A phenylalanine on an exposed loop gives this site its character: a broad greasy ring that a binder can cover from several directions. It belongs to the target, a DUF551 domain-containing protein from Gammaproteobacteria, and the binder is a nanobody. No lab measurement stands behind these notes: the structures are computed, and each effect is called from a structure prediction model's own rating of the interface.

Target sequence: MNWIEIKEKYPEQWLLVEADKAHTTPSKRRHLDRISVLEQCSDGSSAFKSYREILNVFPDREYYYVHTS

Starting nanobody: QVQLQESGGGLVQAGGSLRLSCATSTHNLNKYLLAWFRQAPGKEREFVAVLAAKYDLTDYANSVKNRFTISRDNAKNTVYLQMNSLKPEDTAVYYCAAGKLSRGSPKAEGFDNWGQGTQVTVSS

In silico complex, binder last:
Amino acid sequence: MNWIEIKEKYPEQWLLVEADKAHTTPSKRRHLDRISVLEQCSDGSSAFKSYREILNVFPDREYYYVHTS
Amino acid sequence: QVQLQESGGGLVQAGGSLRLSCATSTHNLNKYLLAWFRQAPGKEREFVAVLAAKYDLTDYANSVKNRFTISRDNAKNTVYLQMNSLKPEDTAVYYCAAGKLSRGSPKAEGFDNWGQGTQVTVSS
């Protein structure tokens, strides 16, 4: 899914996501081309805890915790 | 402590398929990092596949990618290893392992609960 599709499917939601495909723009911003949703989180603190947890297990992947609004 | 019991091992011809099961004593697989390891005679225990059940996130040893699939059934608290396109070099004792996800480590040292193992033999 792209970010537009994710915001439509998961409005006003904290998410833990994996970037399956991404690139860095000339302005040094990370653009997420293809995204998988790993967890729908109840708040930012739980999203961050889950982010730290999964990064410890699978450190070679690109994760984000984000709010869709 | 989670108790683990493997089943489904046996003798199969090369190119064949086999499904291993790992019955667990937990009521919540989502608390665990779950893995399969294997050990051939005279070799060290080798990583095969890992599942973080909470996230449905998996990883595999390069030697088994696209041939093996780790999965789970939450209702039965059971982990599976579907093994396709089996080769003689897949012959080993296969072990199910569990570690708490909160302590997260995909290495053998990160798993503190192990099953007894099930023998898989692949004939040429």

The phenylalanine is the target's F58. In the starting model, V50, A52, L57 and D59 of the binder's CDR2 all pack against it. L57 also reaches the target's L38, I54 and Y63. Next door, the binder's Y55 lies over L16, L38, E39, S50 and I54 and hydrogen-bonds to E53. K54 forms salt bridges with the acidic E39 and E53, and the backbone of T58 hydrogen-bonds to R61. CDR1 contributes L33, against V57, and CDR3 contributes L101, against E53. The starting design is the first incumbent.

Mutant 1: A52I + Y55H + D59E

Assuming the binder acquires A52I + Y55H + D59E, the complex with the target is predicted to be less stable. The incumbent stays.

All three substitutions fall in CDR2. In the incumbent, A52 and D59 rest on F58, while Y55 combines broad packing with its hydrogen bond to E53. The model settles on no reliable placement for I52, H55 or E59, so their new contacts can't be read. One inference is that histidine, smaller and more polar than tyrosine, covers the greasy part of the Y55 site less well. The three changes arrive together, so the blame can't be divided.

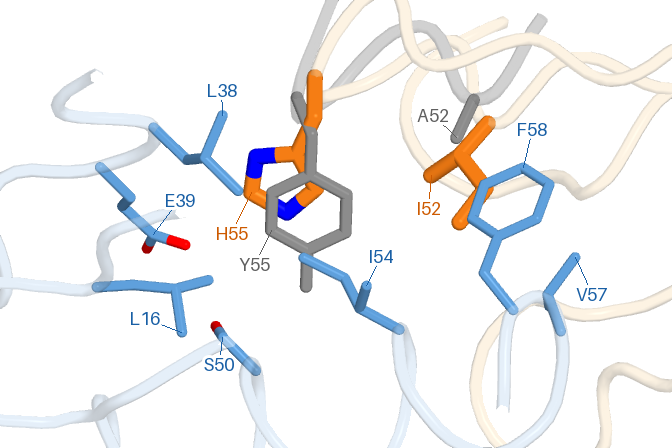
Close-up of Y55H and A52I, with the old side chains in gray, the new ones in orange and the target's residues, including L16, L38, E39 and F58, in blue. In every panel, a dashed line is a polar contact in that particular model; the text counts only contacts that most of the models share.

Mutant 2: V50W + L57Y + S102M

With V50W + L57Y + S102M, the binder appears in the model to bind the target less tightly. The incumbent stays.

W50 still packs on F58, as V50 does. The clearer change is at position 57: leucine covers L38, I54, F58 and Y63, whereas tyrosine keeps only F58 and adds R61. In CDR3, S102 grazes E53 and M102 grazes V57 instead. Elsewhere, Y55 no longer packs on S50, the T58 backbone loses its hydrogen bond to R61, and L101 leaves E53. The likely reason is that a larger, partly polar ring suits this greasy patch less well than compact leucine, though the other substitutions may share in the loss.

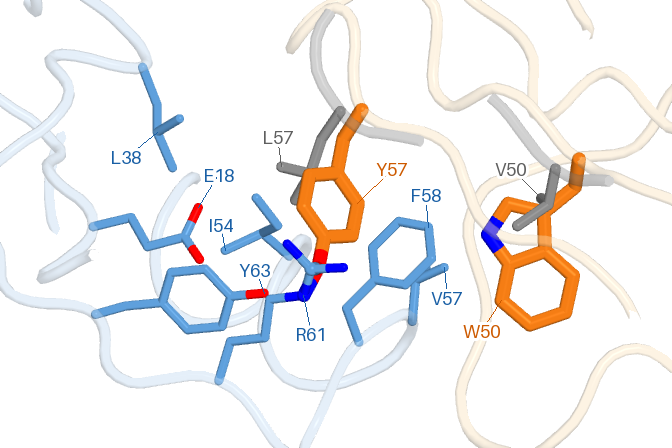
Close-up of L57Y and V50W near the target's L38, I54, F58, R61 and Y63.

Mutant 3: Y55L + D59E + S102G

Y55L + D59E + S102G is expected to weaken binding greatly. The incumbent stays.

Here Y55 gives up its aromatic ring and its hydroxyl together. Leucine is greasy enough for L16, L38 and I54, but its side chain can't hydrogen-bond to E53, which may be part of the cost. E59 keeps the negative charge of D59 on a longer side chain, and G102 removes the small side chain that grazes E53. None of the three new residues has a dependable modelled position, so their separate effects stay unknown.

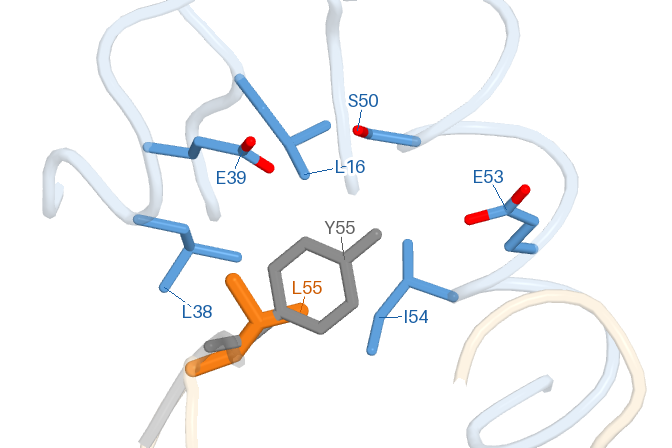
Close-up of Y55L, with the target's L16, L38, E39, S50, E53 and I54.

Mutant 4: K31R + G99T + G110S

As long as K31R + G99T + G110S is included, the binder is predicted to outbind the incumbent. This mutant becomes the new incumbent.

K31 sits in CDR1, and G99 and G110 sit in CDR3. None of them has a steady contact with the target, and neither do R31, T99 or S110. K31R keeps the positive charge, while the other two substitutions replace glycine with small polar residues. Glycine is the most flexible residue, so a steadier CDR3 is conceivable, but the contacts don't explain the gain, and no single substitution can claim it.

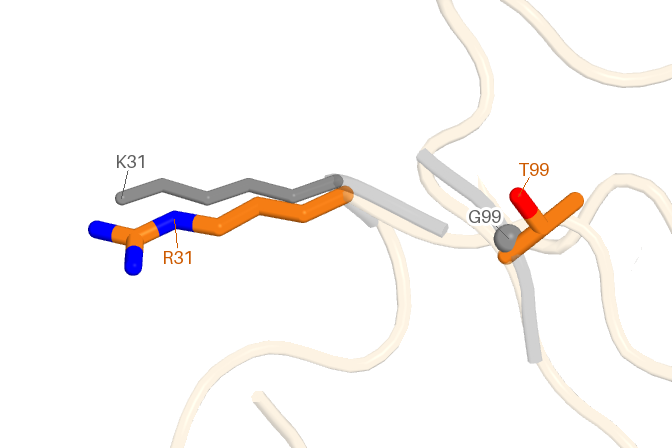
Close-up of K31R and G99T, with no target residue close enough to be drawn.

Mutant 5: L33M + Y55L + P106G

Now, when it comes to L33M + Y55L + P106G, predicted binding to the target gets much worse. The incumbent stays.

In the incumbent, Y55 also hydrogen-bonds to the backbone of S50, in addition to E53. Leucine can't replace either bond with its side chain, which probably contributes to the loss. L33 packs on V57, and P106 in CDR3 lightly touches the same valine. M33 remains greasy, while G106 has no side chain to offer. The new residues are again placed without confidence. Y55L has now appeared in two poor mutants, but always in company.

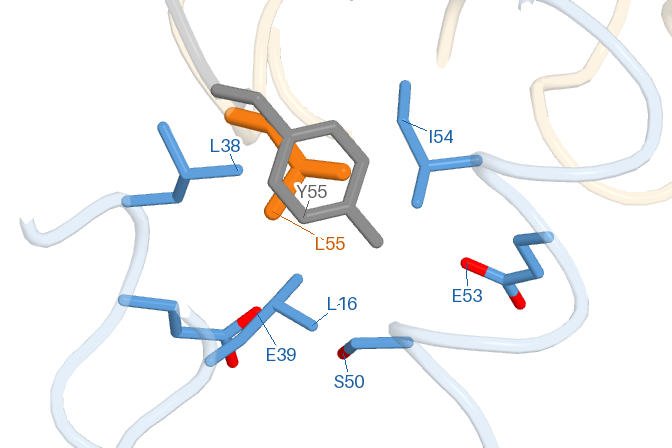
Close-up of Y55L beside the target's L16, L38, E39, S50, E53 and I54.

Mutant 6: L33D + V50I + G104E

Assuming the binder acquires L33D + V50I + G104E, the complex with the target is predicted to be far less stable. The incumbent stays.

L33 rests on V57 and V50 on F58, both greasy contacts. G104, in CDR3, brushes N56 and V57. V50I is a mild change, one greasy side chain for a slightly larger one. L33D is harsher, and the plausible inference is that a charged residue is poorly suited to sit against V57. G104E adds a second negative charge nearby. The model gives no trustworthy position for any of the three, so this stays a suggestion.

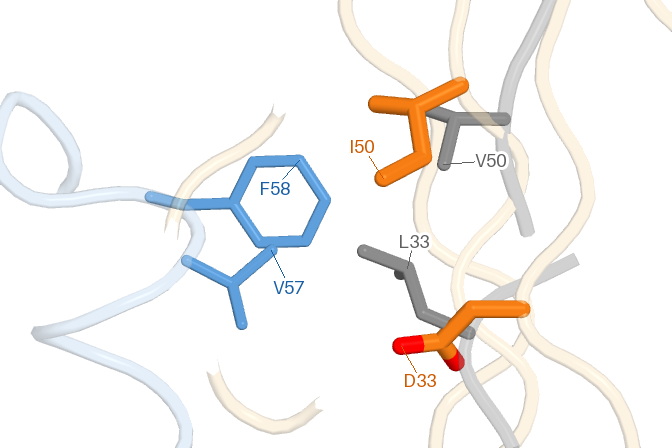
Close-up of V50I and L33D, with the target's V57 and F58.

Mutant 7: S105T + A108E

With S105T + A108E, the binder appears in the model to bind the target more tightly. This mutant becomes the new incumbent.

Both positions lie in CDR3, and neither S105 nor A108 has a steady target contact. T105 now lightly touches N56, E108 still touches nothing on the target, and the neighboring P106 gains packing on F58. Threonine carries one more methyl group than serine, so slightly fuller coverage by CDR3 may help. The evidence is thin, and the two substitutions aren't separated.

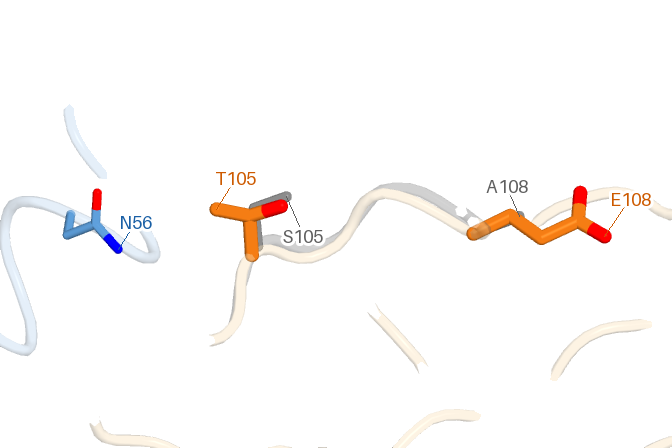
Close-up of S105T and A108E, with the target's N56.

Mutant 8: Y55W + L101I + G104E

Y55W + L101I + G104E is expected to weaken binding greatly. The incumbent stays.

W55 keeps much of the greasy packing, on L16, L38 and I54, and still rests on S50 and E53. It gains a hydrogen bond to E39 but loses the bonds that Y55 makes to S50 and E53. I101 stays on E53, and E104 touches only N56. A52 gains packing on F58 and the R103 backbone bonds to N56, while P106 lets go of F58. A reasonable inference is that tryptophan, though aromatic, doesn't reproduce tyrosine's polar contacts. G104E could also contribute.

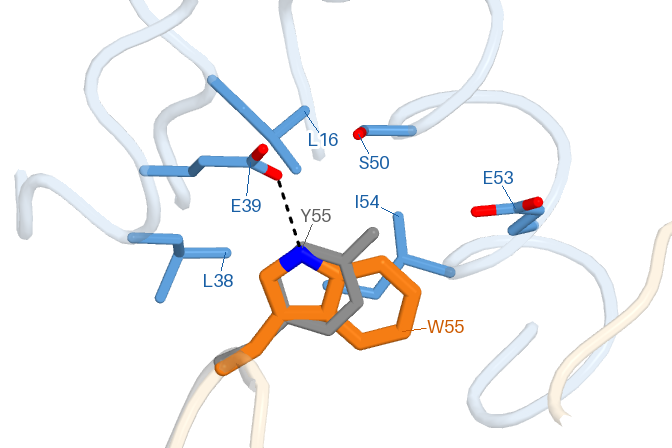
Close-up of Y55W among the target's L16, L38, E39, S50, E53 and I54.

Mutant 9: L34F + P106T

As long as L34F + P106T is included, the binder is predicted to underperform the incumbent. The incumbent stays.

L34, in CDR1, has no steady contact with the target, and neither does F34. P106 packs on V57 and F58, while T106 only grazes them. A52 picks up packing on F58 at the same time. The looser touch at 106 fits the result, but it is a small change, and the larger ring at 34 could matter in ways the contacts don't show.

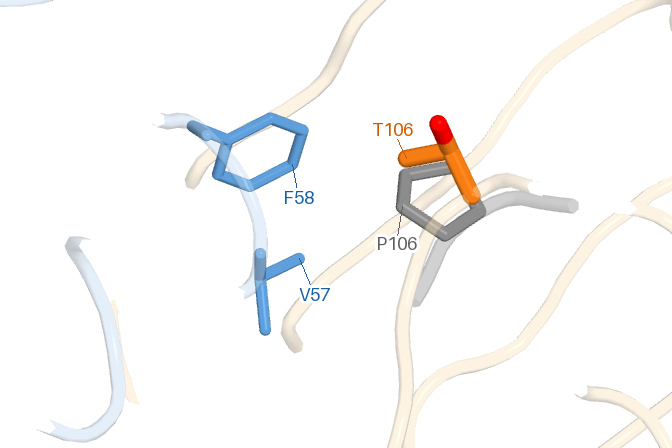
Close-up of P106T, with the target's V57 and F58.

Mutant 10: K54R + Y55F + P106T

Now, when it comes to K54R + Y55F + P106T, predicted binding to the target gets much worse. The incumbent stays.

R54 keeps the positive charge, holds the salt bridges with E39 and E53, and adds a hydrogen bond to S50. F55 keeps the packing on L16, L38, E39, S50 and I54, yet loses the hydrogen bonds to S50 and E53, because phenylalanine is tyrosine without the hydroxyl. That missing polar group is the most economical explanation. T106 again only grazes V57 and F58, and L101 no longer packs on E53, so the case isn't clean.

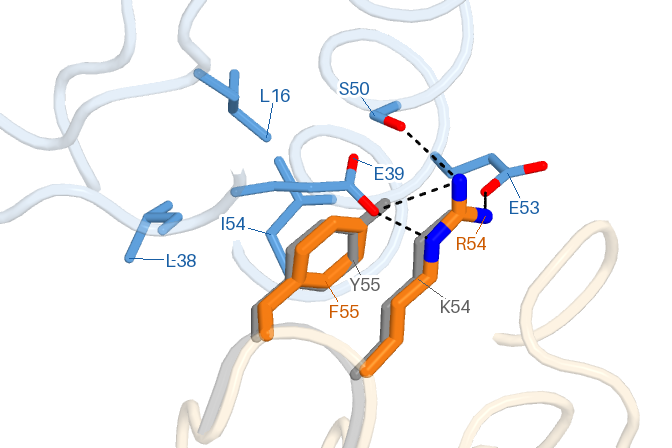
Close-up of Y55F and K54R, with the target's L16, L38, E39, S50, E53 and I54.

Mutant 11: Y55T + D59S + S102P

Assuming the binder acquires Y55T + D59S + S102P, the complex with the target is predicted to be far less stable. The incumbent stays.

Threonine retains a hydroxyl but has no aromatic ring, so it probably can't cover the greasy surface that Y55 spans. D59S removes a negative charge beside F58, and S102P swaps a small polar residue for a rigid one near E53. The model places none of the new side chains with confidence, and the substitutions can't be ranked against one another.

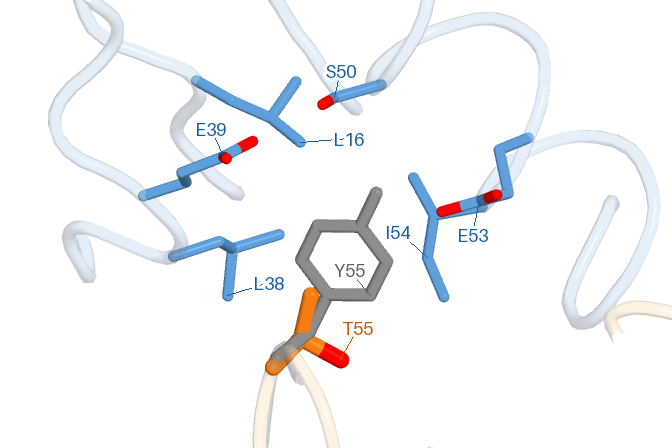
Close-up of Y55T, laid onto the earlier design's pose, with the target's L16, L38, E39, S50, E53 and I54.

Mutant 12: L101K + G104L

With L101K + G104L, the binder appears in the model to bind the target far less tightly. The incumbent stays.

L101 packs on E53, and G104 brushes N56 and V57. On charge alone, K101 might be expected to suit the acidic E53, so the result isn't explained by that contact. L104 puts a bulky side chain where glycine has none, and crowding is one possibility. Neither new residue has a reliable pose.

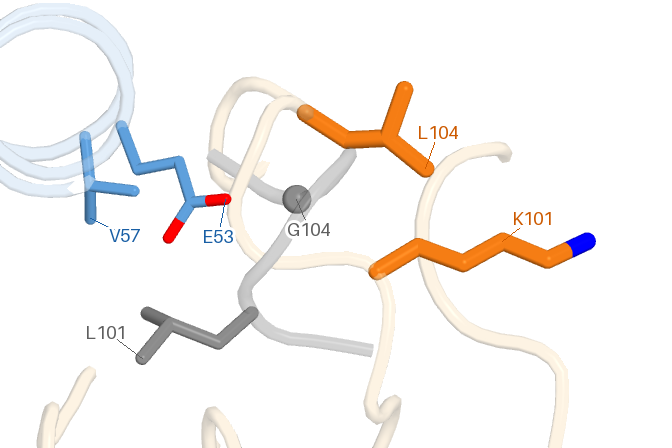
Close-up of G104L and L101K, with the target's E53 and V57.

Mutant 13: L33F + D59N + P106A

L33F + D59N + P106A is expected to weaken binding greatly. The incumbent stays.

Several contacts actually grow: F33 packs on F58 as well as V57, N59 stays on F58 and hydrogen-bonds to the backbone of V57, V50 reaches V57, and A52 packs on F58. A106 keeps V57 but drops F58. Against this, K54 loses its salt bridge with E53, Y55 its bond to the S50 backbone, and L101 its packing on E53. The interface trades contacts near E53 for others around V57 and F58, which doesn't plainly account for so large a drop.

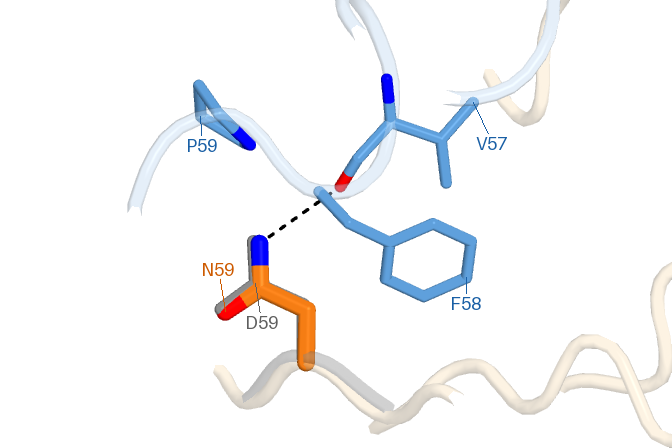
Close-up of D59N, with the old binder laid onto the new pose and the target's V57, F58 and P59 drawn.

Mutant 14: N30D + A52V + P106T

As long as N30D + A52V + P106T is included, the binder is predicted to outbind the incumbent. This mutant becomes the new incumbent.

A52 only grazes I54 and F58, whereas V52 packs on both. The larger greasy side chain probably fills this spot better. D59 gains a salt bridge with R61, and Y55 a hydrogen bond to E39. There are losses too: K54 lets go of E53, and Y55 gives up its packing on S50 and its bond to that residue's backbone. D30, in CDR1, touches nothing steadily, and T106 only grazes V57 and F58. A52V has the clearest contact gain, but it isn't tested alone.

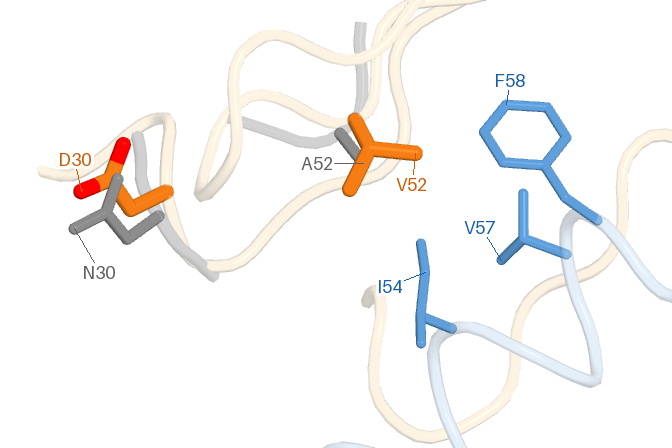
Close-up of A52V and N30D, with the target's I54, V57 and F58.

Mutant 15: L33E + L57W

Now, when it comes to L33E + L57W, predicted binding to the target gets much worse. The incumbent stays.

L33 packs on V57, and L57 covers I54, F58 and Y63. E33 brings a charge to a greasy contact, and W57 brings far more bulk than leucine. Either could plausibly disturb the fit, but the model gives neither a confident position, and the pair isn't separated.

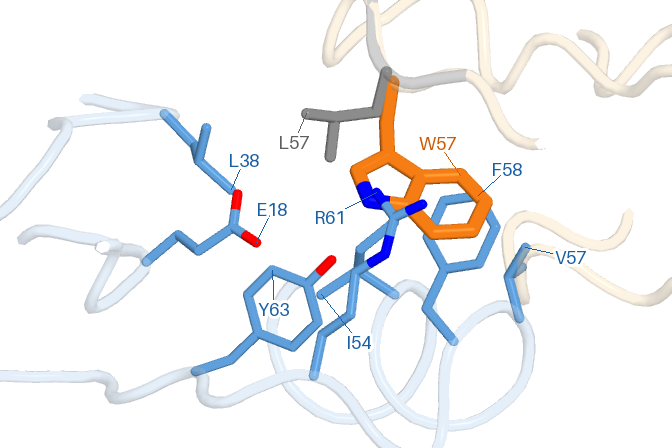
Close-up of L57W, laid onto the earlier design's pose, with the target's L38, I54, F58, R61 and Y63 among the residues drawn.

Mutant 16: D59L + S102Y

Assuming the binder acquires D59L + S102Y, the complex with the target is predicted to be far less stable. The incumbent stays.

D59 packs on F58 and pairs with R61. Leucine is uncharged and can't form that salt bridge, a likely part of the loss. S102Y places a large ring where serine merely grazes E53, and it may contribute too. Both new side chains lack a dependable pose.

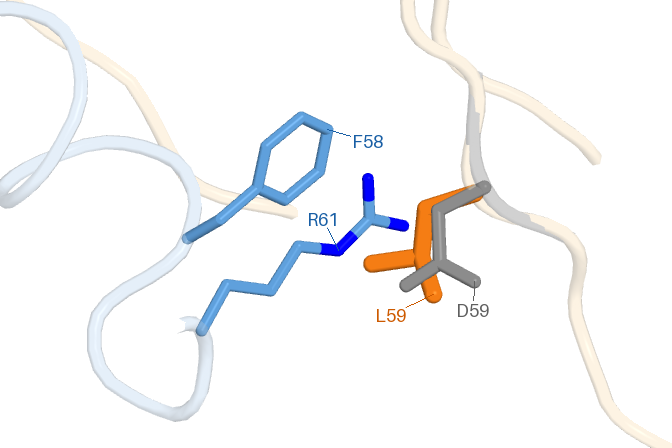
Close-up of D59L, laid onto the earlier design's pose, with the target's F58 and R61.

The final incumbent

The best design overall is the N30D + A52V + P106T mutant, which also carries K31R, G99T, G110S, S105T and A108E. It is predicted to bind far better than the start.

Final nanobody: QVQLQESGGGLVQAGGSLRLSCATSTHNLDRYLLAWFRQAPGKEREFVAVLVAKYDLTDYANSVKNRFTISRDNAKNTVYLQMNSLKPEDTAVYYCAATKLSRGTTKEESFDNWGQGTQVTVSS

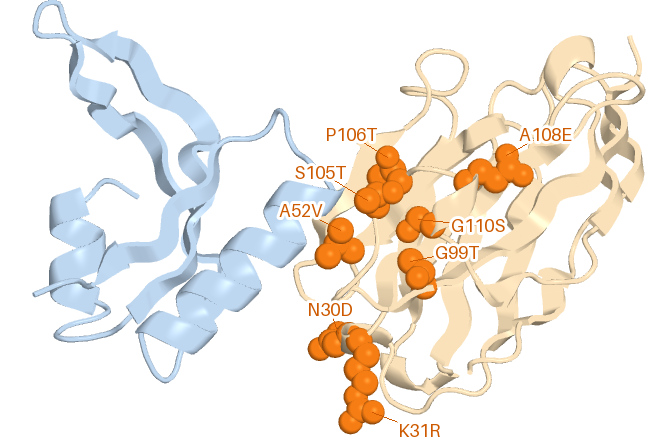
The whole final complex, with the target in pale blue, the binder in pale orange and the side chains that differ from the start as orange spheres.

What this target wants from a binder

The predictions favor a CDR2 that covers F58 with modest greasy side chains: V50, V52 and L57. Valine at 52 appears in a gain, isoleucine in a loss, though each has company. Tryptophan or isoleucine at 50, and tyrosine or tryptophan at 57, appear only in losing mutants.

Position 55 favors tyrosine, whose ring packs on L16, L38 and I54 while its hydroxyl offers polar contact. Histidine, leucine, tryptophan, phenylalanine and threonine all accompany losses. At 54, a positive charge suits E39; arginine keeps that contact, but its own effect is unresolved. At 59, aspartate is favored, resting on F58 and pairing with R61 in the final model; glutamate, serine, asparagine and leucine all sit in losing mutants.

L33 against V57 is best left greasy and unchanged, with charge there looking especially doubtful. In CDR3, changes at 101, 102 and 104 are best avoided, while P106T occurs in both losses and a gain, so it decides little alone. The helpful substitutions away from the contacts remain unexplained, and every lesson drawn from a combined mutant needs testing one substitution at a time.